# Mutating a minibinder against a DUF5658 domain-containing protein

A tryptophan on a short strand, set among largely hydrophobic helices, distinguishes this site on a DUF5658 domain-containing protein from an Alphaproteobacteria bacterium. All structures and binding effects described here are computed, and none is measured.

Target sequence: MAHRITEREDRAPDRLGFGTAATRRRFRSHPRSASRTYWILLILFVELQIADILTTNHALALPGVWELNPLMAMSQAKLGAAWWVPKLAVVAYLCLAATLMRRRWPIVFAVSVSGLAVLGNISHF

Starting binder, 65 residues: MSERRRRLLAVAIAFVFGPPPVPLDPDAPDGPDSPDGPRRPRRRARRAWARSLAAAERFLDLVDQ

Predicted complex (target, then binder):
């Protein structure tokens, strides 16, 4: 009759064992268990942005191609060949924001959209 | 997150993921020699930006769910 009830409520001191383990259990252990994958996705996102810049440069060299993004168009008008600098600054901001988000799916979506954009650029070559 | 910060994030998202470069429609600017040529891309760019910003705001709503 004595009870295994403590087991349910106290994690059954069975081997929780030591006070130090309690500290670890207070954190929801989302210990970056996906941190390698998350890093890979962030790096891929940045590489896709670089590829987007390079393919946009090539696309804009073609006759009759127009930049519809008004902020990019203003950046190109004011900065010329260095137009990509504000884009990468904003990309860094978005990467920082992504690392602070509780959810991880936004980076997967960002990678997918960026990949499609690069492929779309290339498909017109 | 404050409303201002949310707006900045939405603008940043729309900036990076905004519409890609597109070929001008030769028939629409018809007049590639048309004096109004630049006006059409500007209006089209404004509409595309409005759509991109709306999409970024919806994306942030989904992230917050």
């Amino acid at each position: 009759m004595a009870h295994r009830i403590t087991e349910r409520e106290d994690r059954a001191p069975d081997r929780l064992g030591f006070g130090t383990a309690a500290t670890r259990r207070r954190f929801r252990s989302h210990p970056r268990s996906a941190s390698r994958t998350y890093w890979i996705l962030l790096i891929l996102f940045v590489e896709l942005q670089i590829a987007d810049i390079l393919t946009t440069n090539h696309a804009l060299a073609l006759p009759g191609v127009w930049e519809l993004n008004p902020l990019m168009a203003m950046s190109q008008a004011k900065l010329g060949a260095a137009w990509w600098v504000p884009k990468l600054a904003v990309v860094a901001y978005l990467c920082l924001a992504a690392t602070l988000m509780r959810r991880r799916w936004p980076i997967v979506f960002a990678v997918s959209v960026s990949g499609l954009a690069v492929l779309g650029n290339i498909s017109h070559f | 997150m404050s409303e201002r910060r949310r707006r900045l994030l939405a603008v940043a998202i729309a900036f990076v993921f905004g519409p890609p470069p597109v070929p001008l429609d030769p028939d629409a600017p018809d007049g590639p020699d048309s004096p109004d040529g630049p006006r059409r891309p500007r209006r089209r760019a404004r509409r595309a930006w409005a759509r991109s910003l709306a999409a970024a705001e919806r994306f942030l709503d989904l992230v917050d769910q």

Each candidate mutates the incumbent, the best design so far. Residues belong to the binder unless labelled as the target's.

## F15Q

F15 lies in the first helix, with no assignable contacts because the starting design cannot be placed reliably on the target. The F15Q variant looks, in prediction, like neither a better nor a worse binder than the incumbent. Its placement is equally uncertain, so the comparison reveals little and the starting design stays.

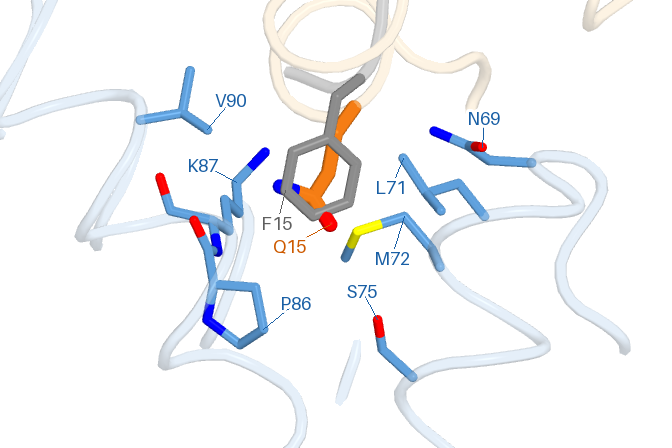
F15Q near target N69, L71 and V90, with the old side chain gray, the new one orange and target residues blue. These views use one predicted model apiece and draw its polar contacts as dashes; the text counts only contacts that most of the models share.

## L24Y

L24, in a loop, likewise has no known partners. With L24Y, the binder may well bind the target just as before, by computation. The larger aromatic side chain brings no dependable binding mode and is not kept.

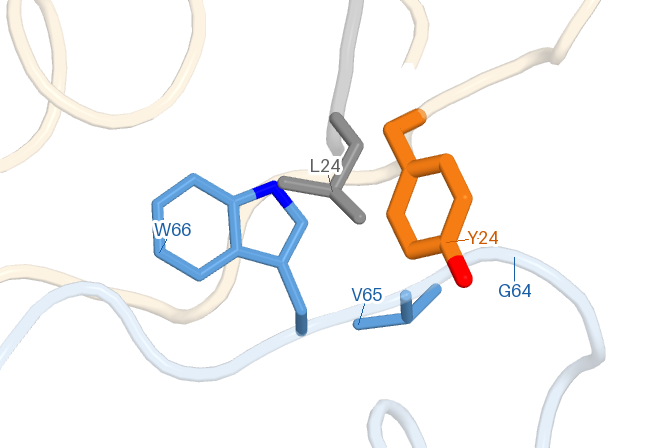
L24Y with target G64, V65 and W66.

## P20G

P20 belongs to a run of loop prolines, its contacts also undefined. P20G is predicted to render the binder far more potent at binding the target, and this candidate becomes the incumbent. A defined complex emerges, in which G20 forms a backbone hydrogen bond with target L68. Glycine supplies the amide hydrogen and flexibility that proline lacks, probably allowing the following segment to pair with the target strand.

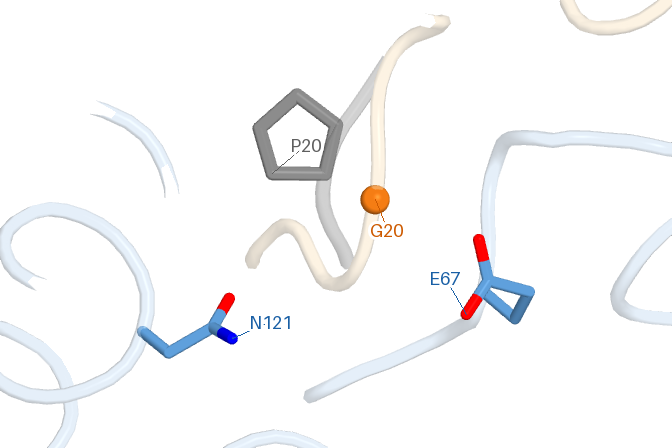
P20G with target E67 and N121.

## V22R/R44K

Strand residue V22 pairs its backbone with target W66, and both it and second-helix R44 rest against target L68. Predicted binding after V22R/R44K is tentatively much reduced, so the incumbent stands. R22 preserves both interactions, K44 only grazes target L68, and A45 now meets that leucine. Charge at position 22 may suit this nonpolar neighbor poorly, but the mutations are not separated.

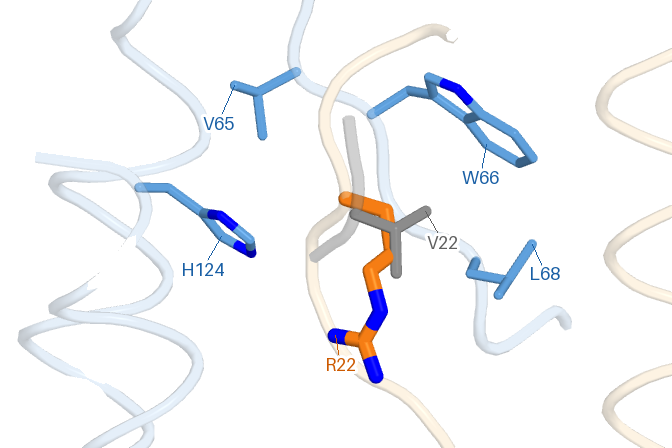
V22R with target V65, W66, L68 and H124.

## I13R/F15M/F17L/L24K

In the first helix, I13 brushes target L94, F15 lies against target L71, M72, P86, K87 and V90, and F17 meets target F45, A110 and V113. L24 contacts target W66 and pairs its backbone with target G64. Under these mutations, the interface is expected to become much weaker, and they are discarded. The binder can no longer be placed reliably, plausibly because two aromatic rings disappear while two charges enter hydrophobic surroundings.

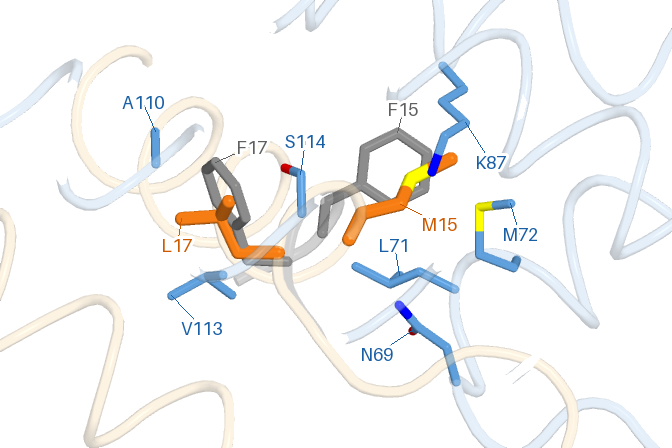
F15M and F17L with target N69, L71, M72, A110 and V113.

## V16S/F17V/L24K/Q65H

First-helix V16 nestles against target V90, V91 and L94, and terminal Q65 has a backbone hydrogen bond to target R103. F17 and L24 hold the contacts just described. This variant looks like a far worse binder than the incumbent in the model, and is dropped. The defined complex again vanishes. Both this candidate and the previous one shrink F17 and introduce L24K, making lost hydrophobic contact a reasonable suspect.

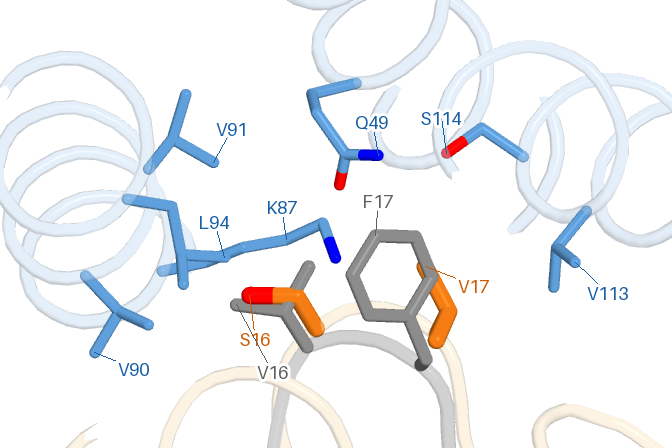
V16S and F17V with target V90, V91, L94 and V113.

## P23R/P41L

Strand residue P23 touches target H124, while P41 in the second helix has no lasting partner. With P23R/P41L, the modelled binder may well bind more avidly, and it becomes the incumbent. R23 hydrogen-bonds to the backbones of target P63 and H124 and lies along target V65. L41 and P32 now meet target W66, and P19 gains contact and a backbone hydrogen bond with target N69. Either arginine's hydrogen-bond donors or leucine's cover for the tryptophan could account for the gain.

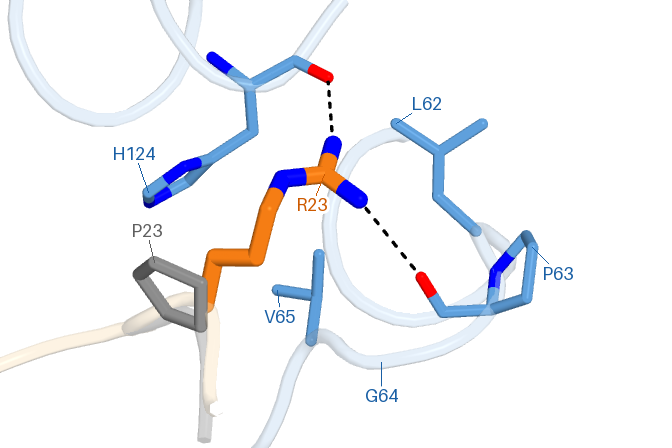
P23R with target P63, V65 and H124.

## R5E/P38R

R5, early in the first helix, skims target Y93, and second-helix P38 makes no persistent contact. R5E/P38R is predicted to render the binder neither more nor less potent, leaving the incumbent in place. E5 still skims the tyrosine and R38 finds no partner, consistent with peripheral positions, although L41 loses target W66.

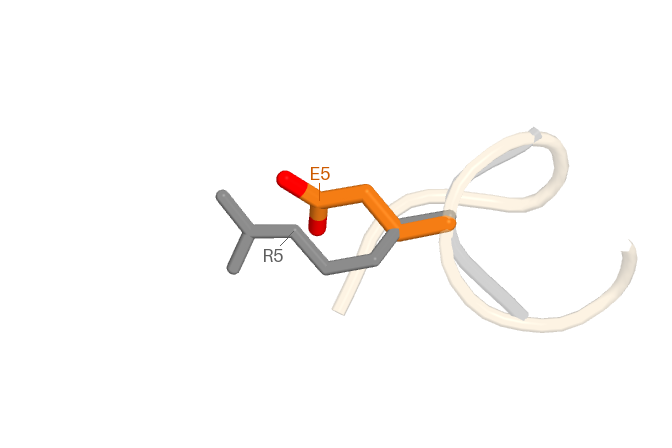
R5E, with no target residue close enough to draw.

## R5E/V11D

R5 has only its marginal contact with target Y93, and V11, in the same helix, has no regular partner. Computed binding after R5E/V11D is tentatively much reduced, and the pair is rejected. E5 leaves the tyrosine and D11 grazes target L71. The helix's contacts slip: A12 trades target Y93 and L94 for V90, which F15 loses. Since R5E was tolerated alongside P38R, aspartate near a hydrophobic surface is the likelier cause.

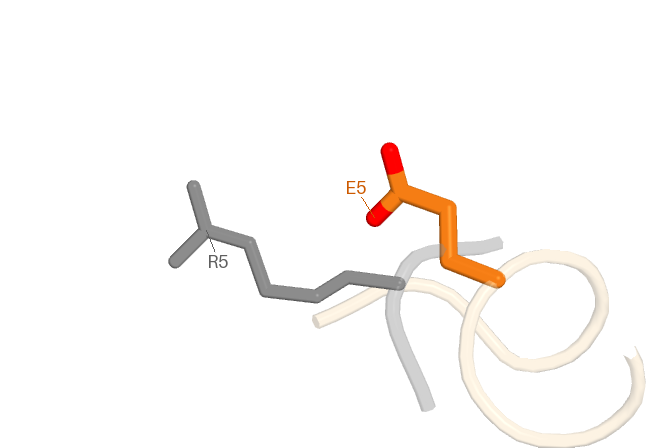
The R5E site, with no target residue within drawing range.

## V22W/L41F/A45G/A48G

V22, A45 and A48 surround target L68, with A45 also meeting target P70, while L41 covers target W66. Under these mutations, the predicted interface becomes much weaker, and the incumbent remains. The binder shifts, and W22 loses the backbone pairing with target W66. F41 reaches both target W66 and L68, but the glycines retain little or no contact. Crowding by tryptophan and a second helix loosened by glycines may both contribute.

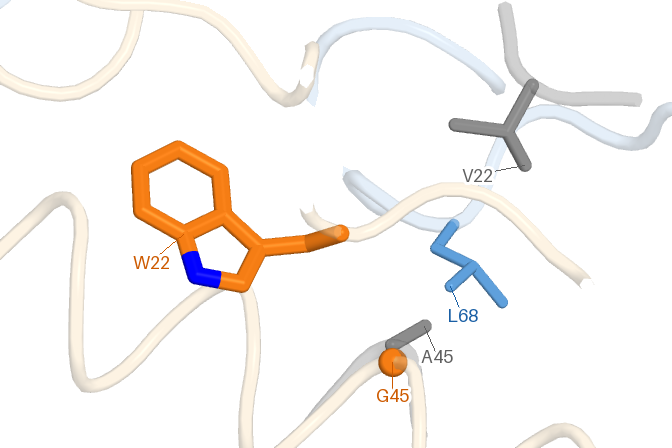
V22W and A45G with target L68, the old binder laid onto the new pose.

## L9I/R44Q

First-helix L9 sits against target Y93, and R44 against target L68. The L9I/R44Q variant looks like a worse binder than the incumbent by prediction, and is set aside. Both replacements keep their partners, although A45 loses target P70. The contacts do little to explain the decline.

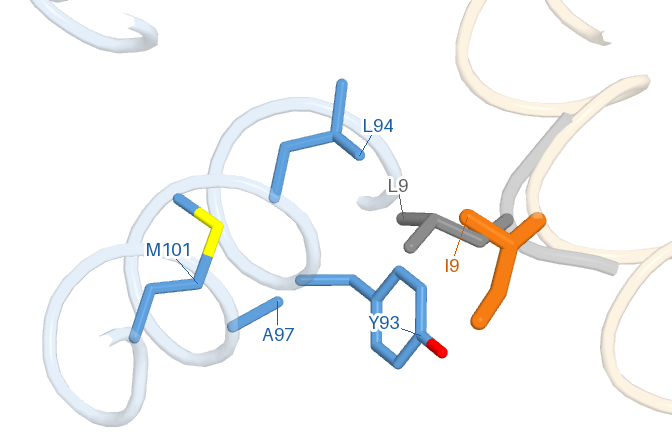
L9I with target Y93, L94, A97 and M101.

## E3P

E3, near the start of the first helix, does not consistently reach the target. With E3P, the binder may well bind just as before, according to the model, so the incumbent stays. P3 is also outside the interface, and a helix's first turn generally accommodates proline.

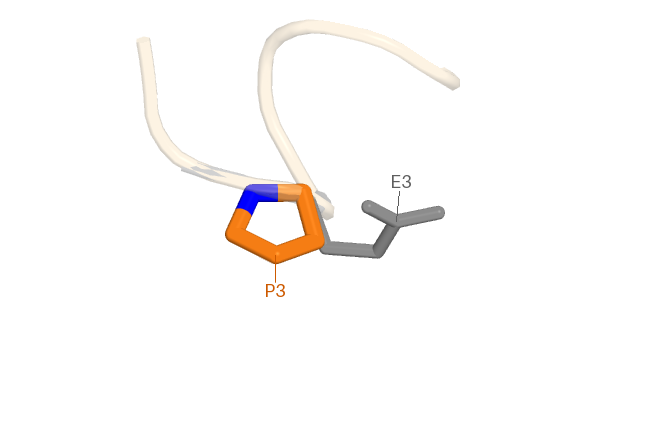
E3P, with no target residue near enough to show.

## R5E

Here the charge of R5, which lightly touches target Y93, is reversed alone. R5E is predicted to leave the binder neither more nor less potent, and is not adopted. E5 keeps the faint contact. This indifference to charge further implicates V11D in the earlier loss.

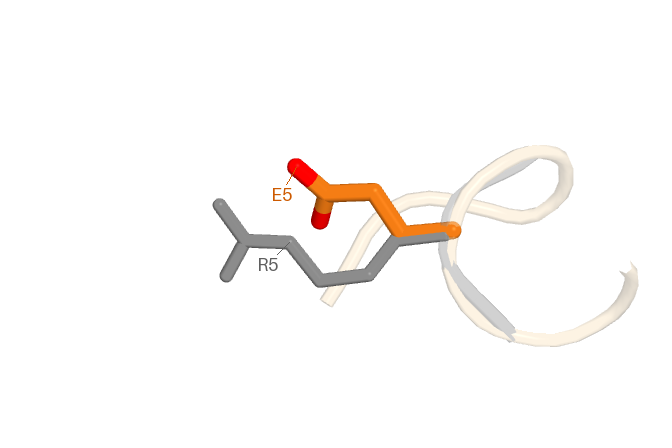
R5E, with no target residue close enough to appear.

## R5E/G31A/S34T/P38R

Apart from R5 brushing target Y93, these positions lack stable contacts, with G31 and S34 in the long loop and P38 in the second helix. Predicted binding after the combined mutations is tentatively improved, giving a new incumbent. The contacts at these positions are unchanged and offer no explanation. Because R5E/P38R was neutral, the loop mutations may help shape the binder, alone or with that pair.

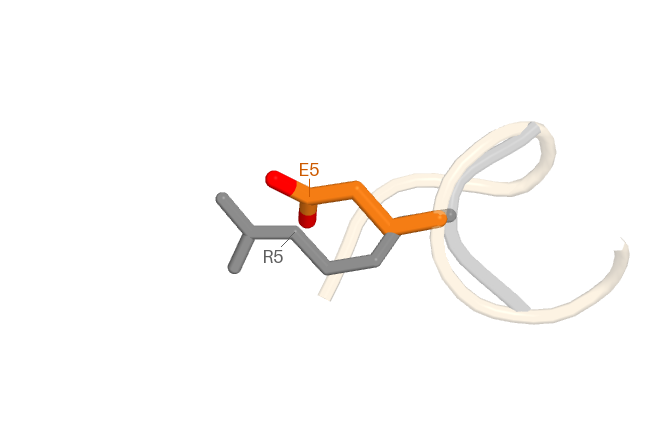
The R5E position, with no target residue near enough to draw.

## R44V/V63P

R44 flanks target L68. V63, late in the second helix, contacts target W105 and P106 and has a backbone hydrogen bond to target R103. Under R44V/V63P, the interface is expected to become much weaker, and neither mutation is kept. V44 retains its partner, but P63 merely grazes target W105. Both P63 and Q65 lack the earlier bonds to target R103, and R23 loses target V65. Proline probably distorts the helix end, though R44V may contribute.

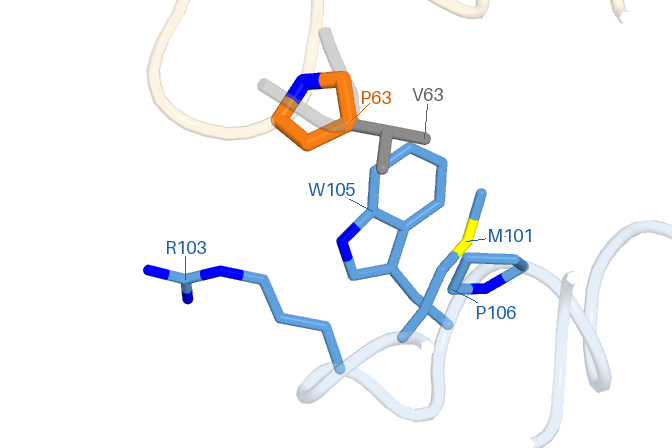
V63P with target M101, R103, W105 and P106.

## A12Y/P19G

First-helix A12 fits against target Y93 and L94, while loop residue P19 meets target L68 and N69, hydrogen-bonding to the latter through its backbone. The modelled A12Y/P19G variant looks like a far worse binder than the incumbent, which stays. Y12 moves to target V90, and both G19 and F15 lack the former hydrogen bonds to target N69. Excess bulk may displace the helix while glycine loosens the loop.

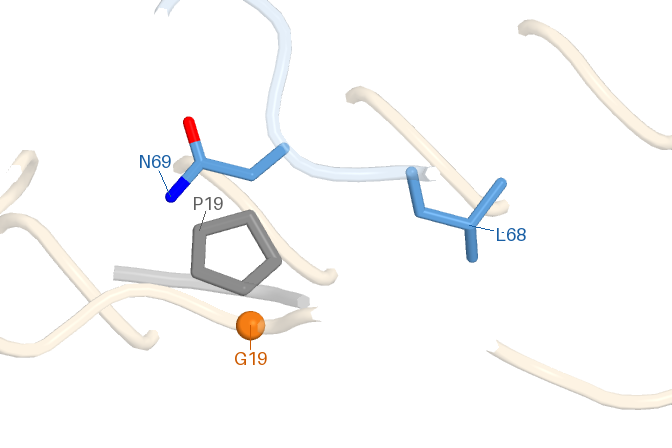
P19G with target L68 and N69.

## F15V

F15 spans target L71, M72, P86, K87 and V90, with a backbone hydrogen bond to target N69. With F15V, the binder may well bind just as before, by prediction, and phenylalanine is retained. V15 keeps only the hydrogen bond, and L9 loses target Y93. The ring's broad contact therefore seems less important than its extent suggests.

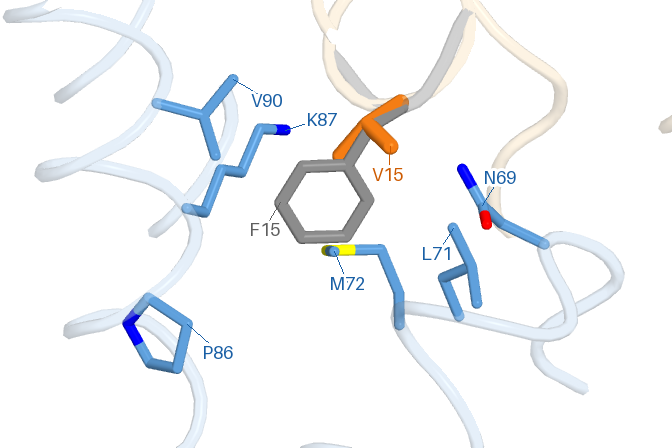
F15V with target N69, L71, M72, P86, K87 and V90.

## A12L/P19H/A31G/W49F

A12 faces target Y93 and L94, P19 adjoins target L68 and N69, and loop residue A31 lies outside the interface. Second-helix W49 covers target P70 and L71. These mutations are predicted to render the binder far less potent, and are rejected. F49 keeps its partners, but L12 moves to target V90, and H19 turns to target A117 and G120, hydrogen-bonding to N121. F15 again loses its bond to target N69. The resemblance to A12Y/P19G suggests that enlarging A12, replacing P19, or both, disturb the fit.

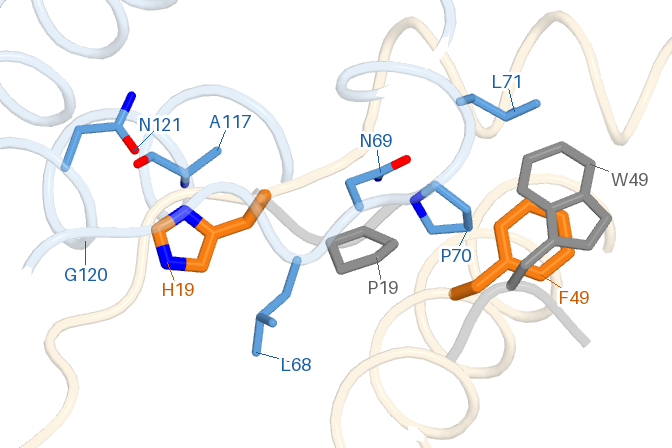
P19H and W49F with target L68, N69, P70, L71 and N121.

## Final design

The overall best carries R5E/P20G/P23R/G31A/S34T/P38R/P41L. It has a confidently modelled interface and is predicted to bind far better than the starting design.

Final sequence: MSERERRLLAVAIAFVFGPGPVRLDPDAPDAPDTPDGRRRLRRRARRAWARSLAAAERFLDLVDQ

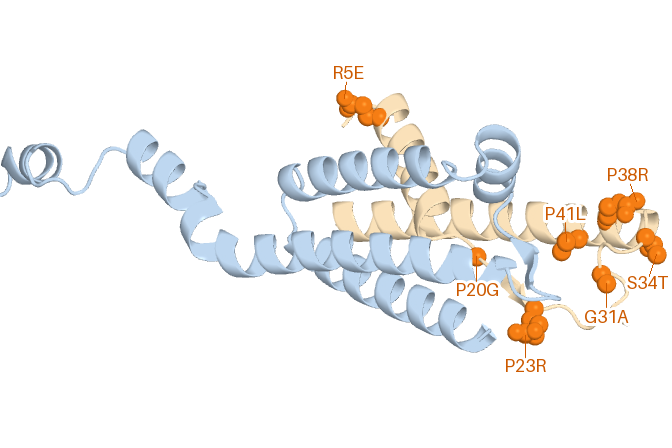
The final complex, target pale blue and binder pale orange, with side chains that differ from the start as orange spheres.

## What the target wants

The predictions favor backbone pairing of binder positions 20, 22 and 24 with target L68, W66 and G64. Glycine at 20 is the one individually demonstrated gain. Around this strand they favor proline at 19, compact valine at 22, hydrogen-bonding arginine at 23, and leucines at 24 and 41 against target W66.

The first helix appears to need a small residue at 12 and hydrophobic side chains at 16 and 17, while 15 accepts phenylalanine or valine. In the second helix, R44 and the alanines at 45 and 48 enclose target L68, W49 covers target P70 and L71, and F59, L62 and V63 meet target W105.

The predictions disfavor charge at 11, 22 or 24, bulk at 12 or 22, smaller residues at 17, glycine at 45 and 48, proline at 63, and replacement of P19 or R44. These cautions come from combined mutations, so each remains an inference.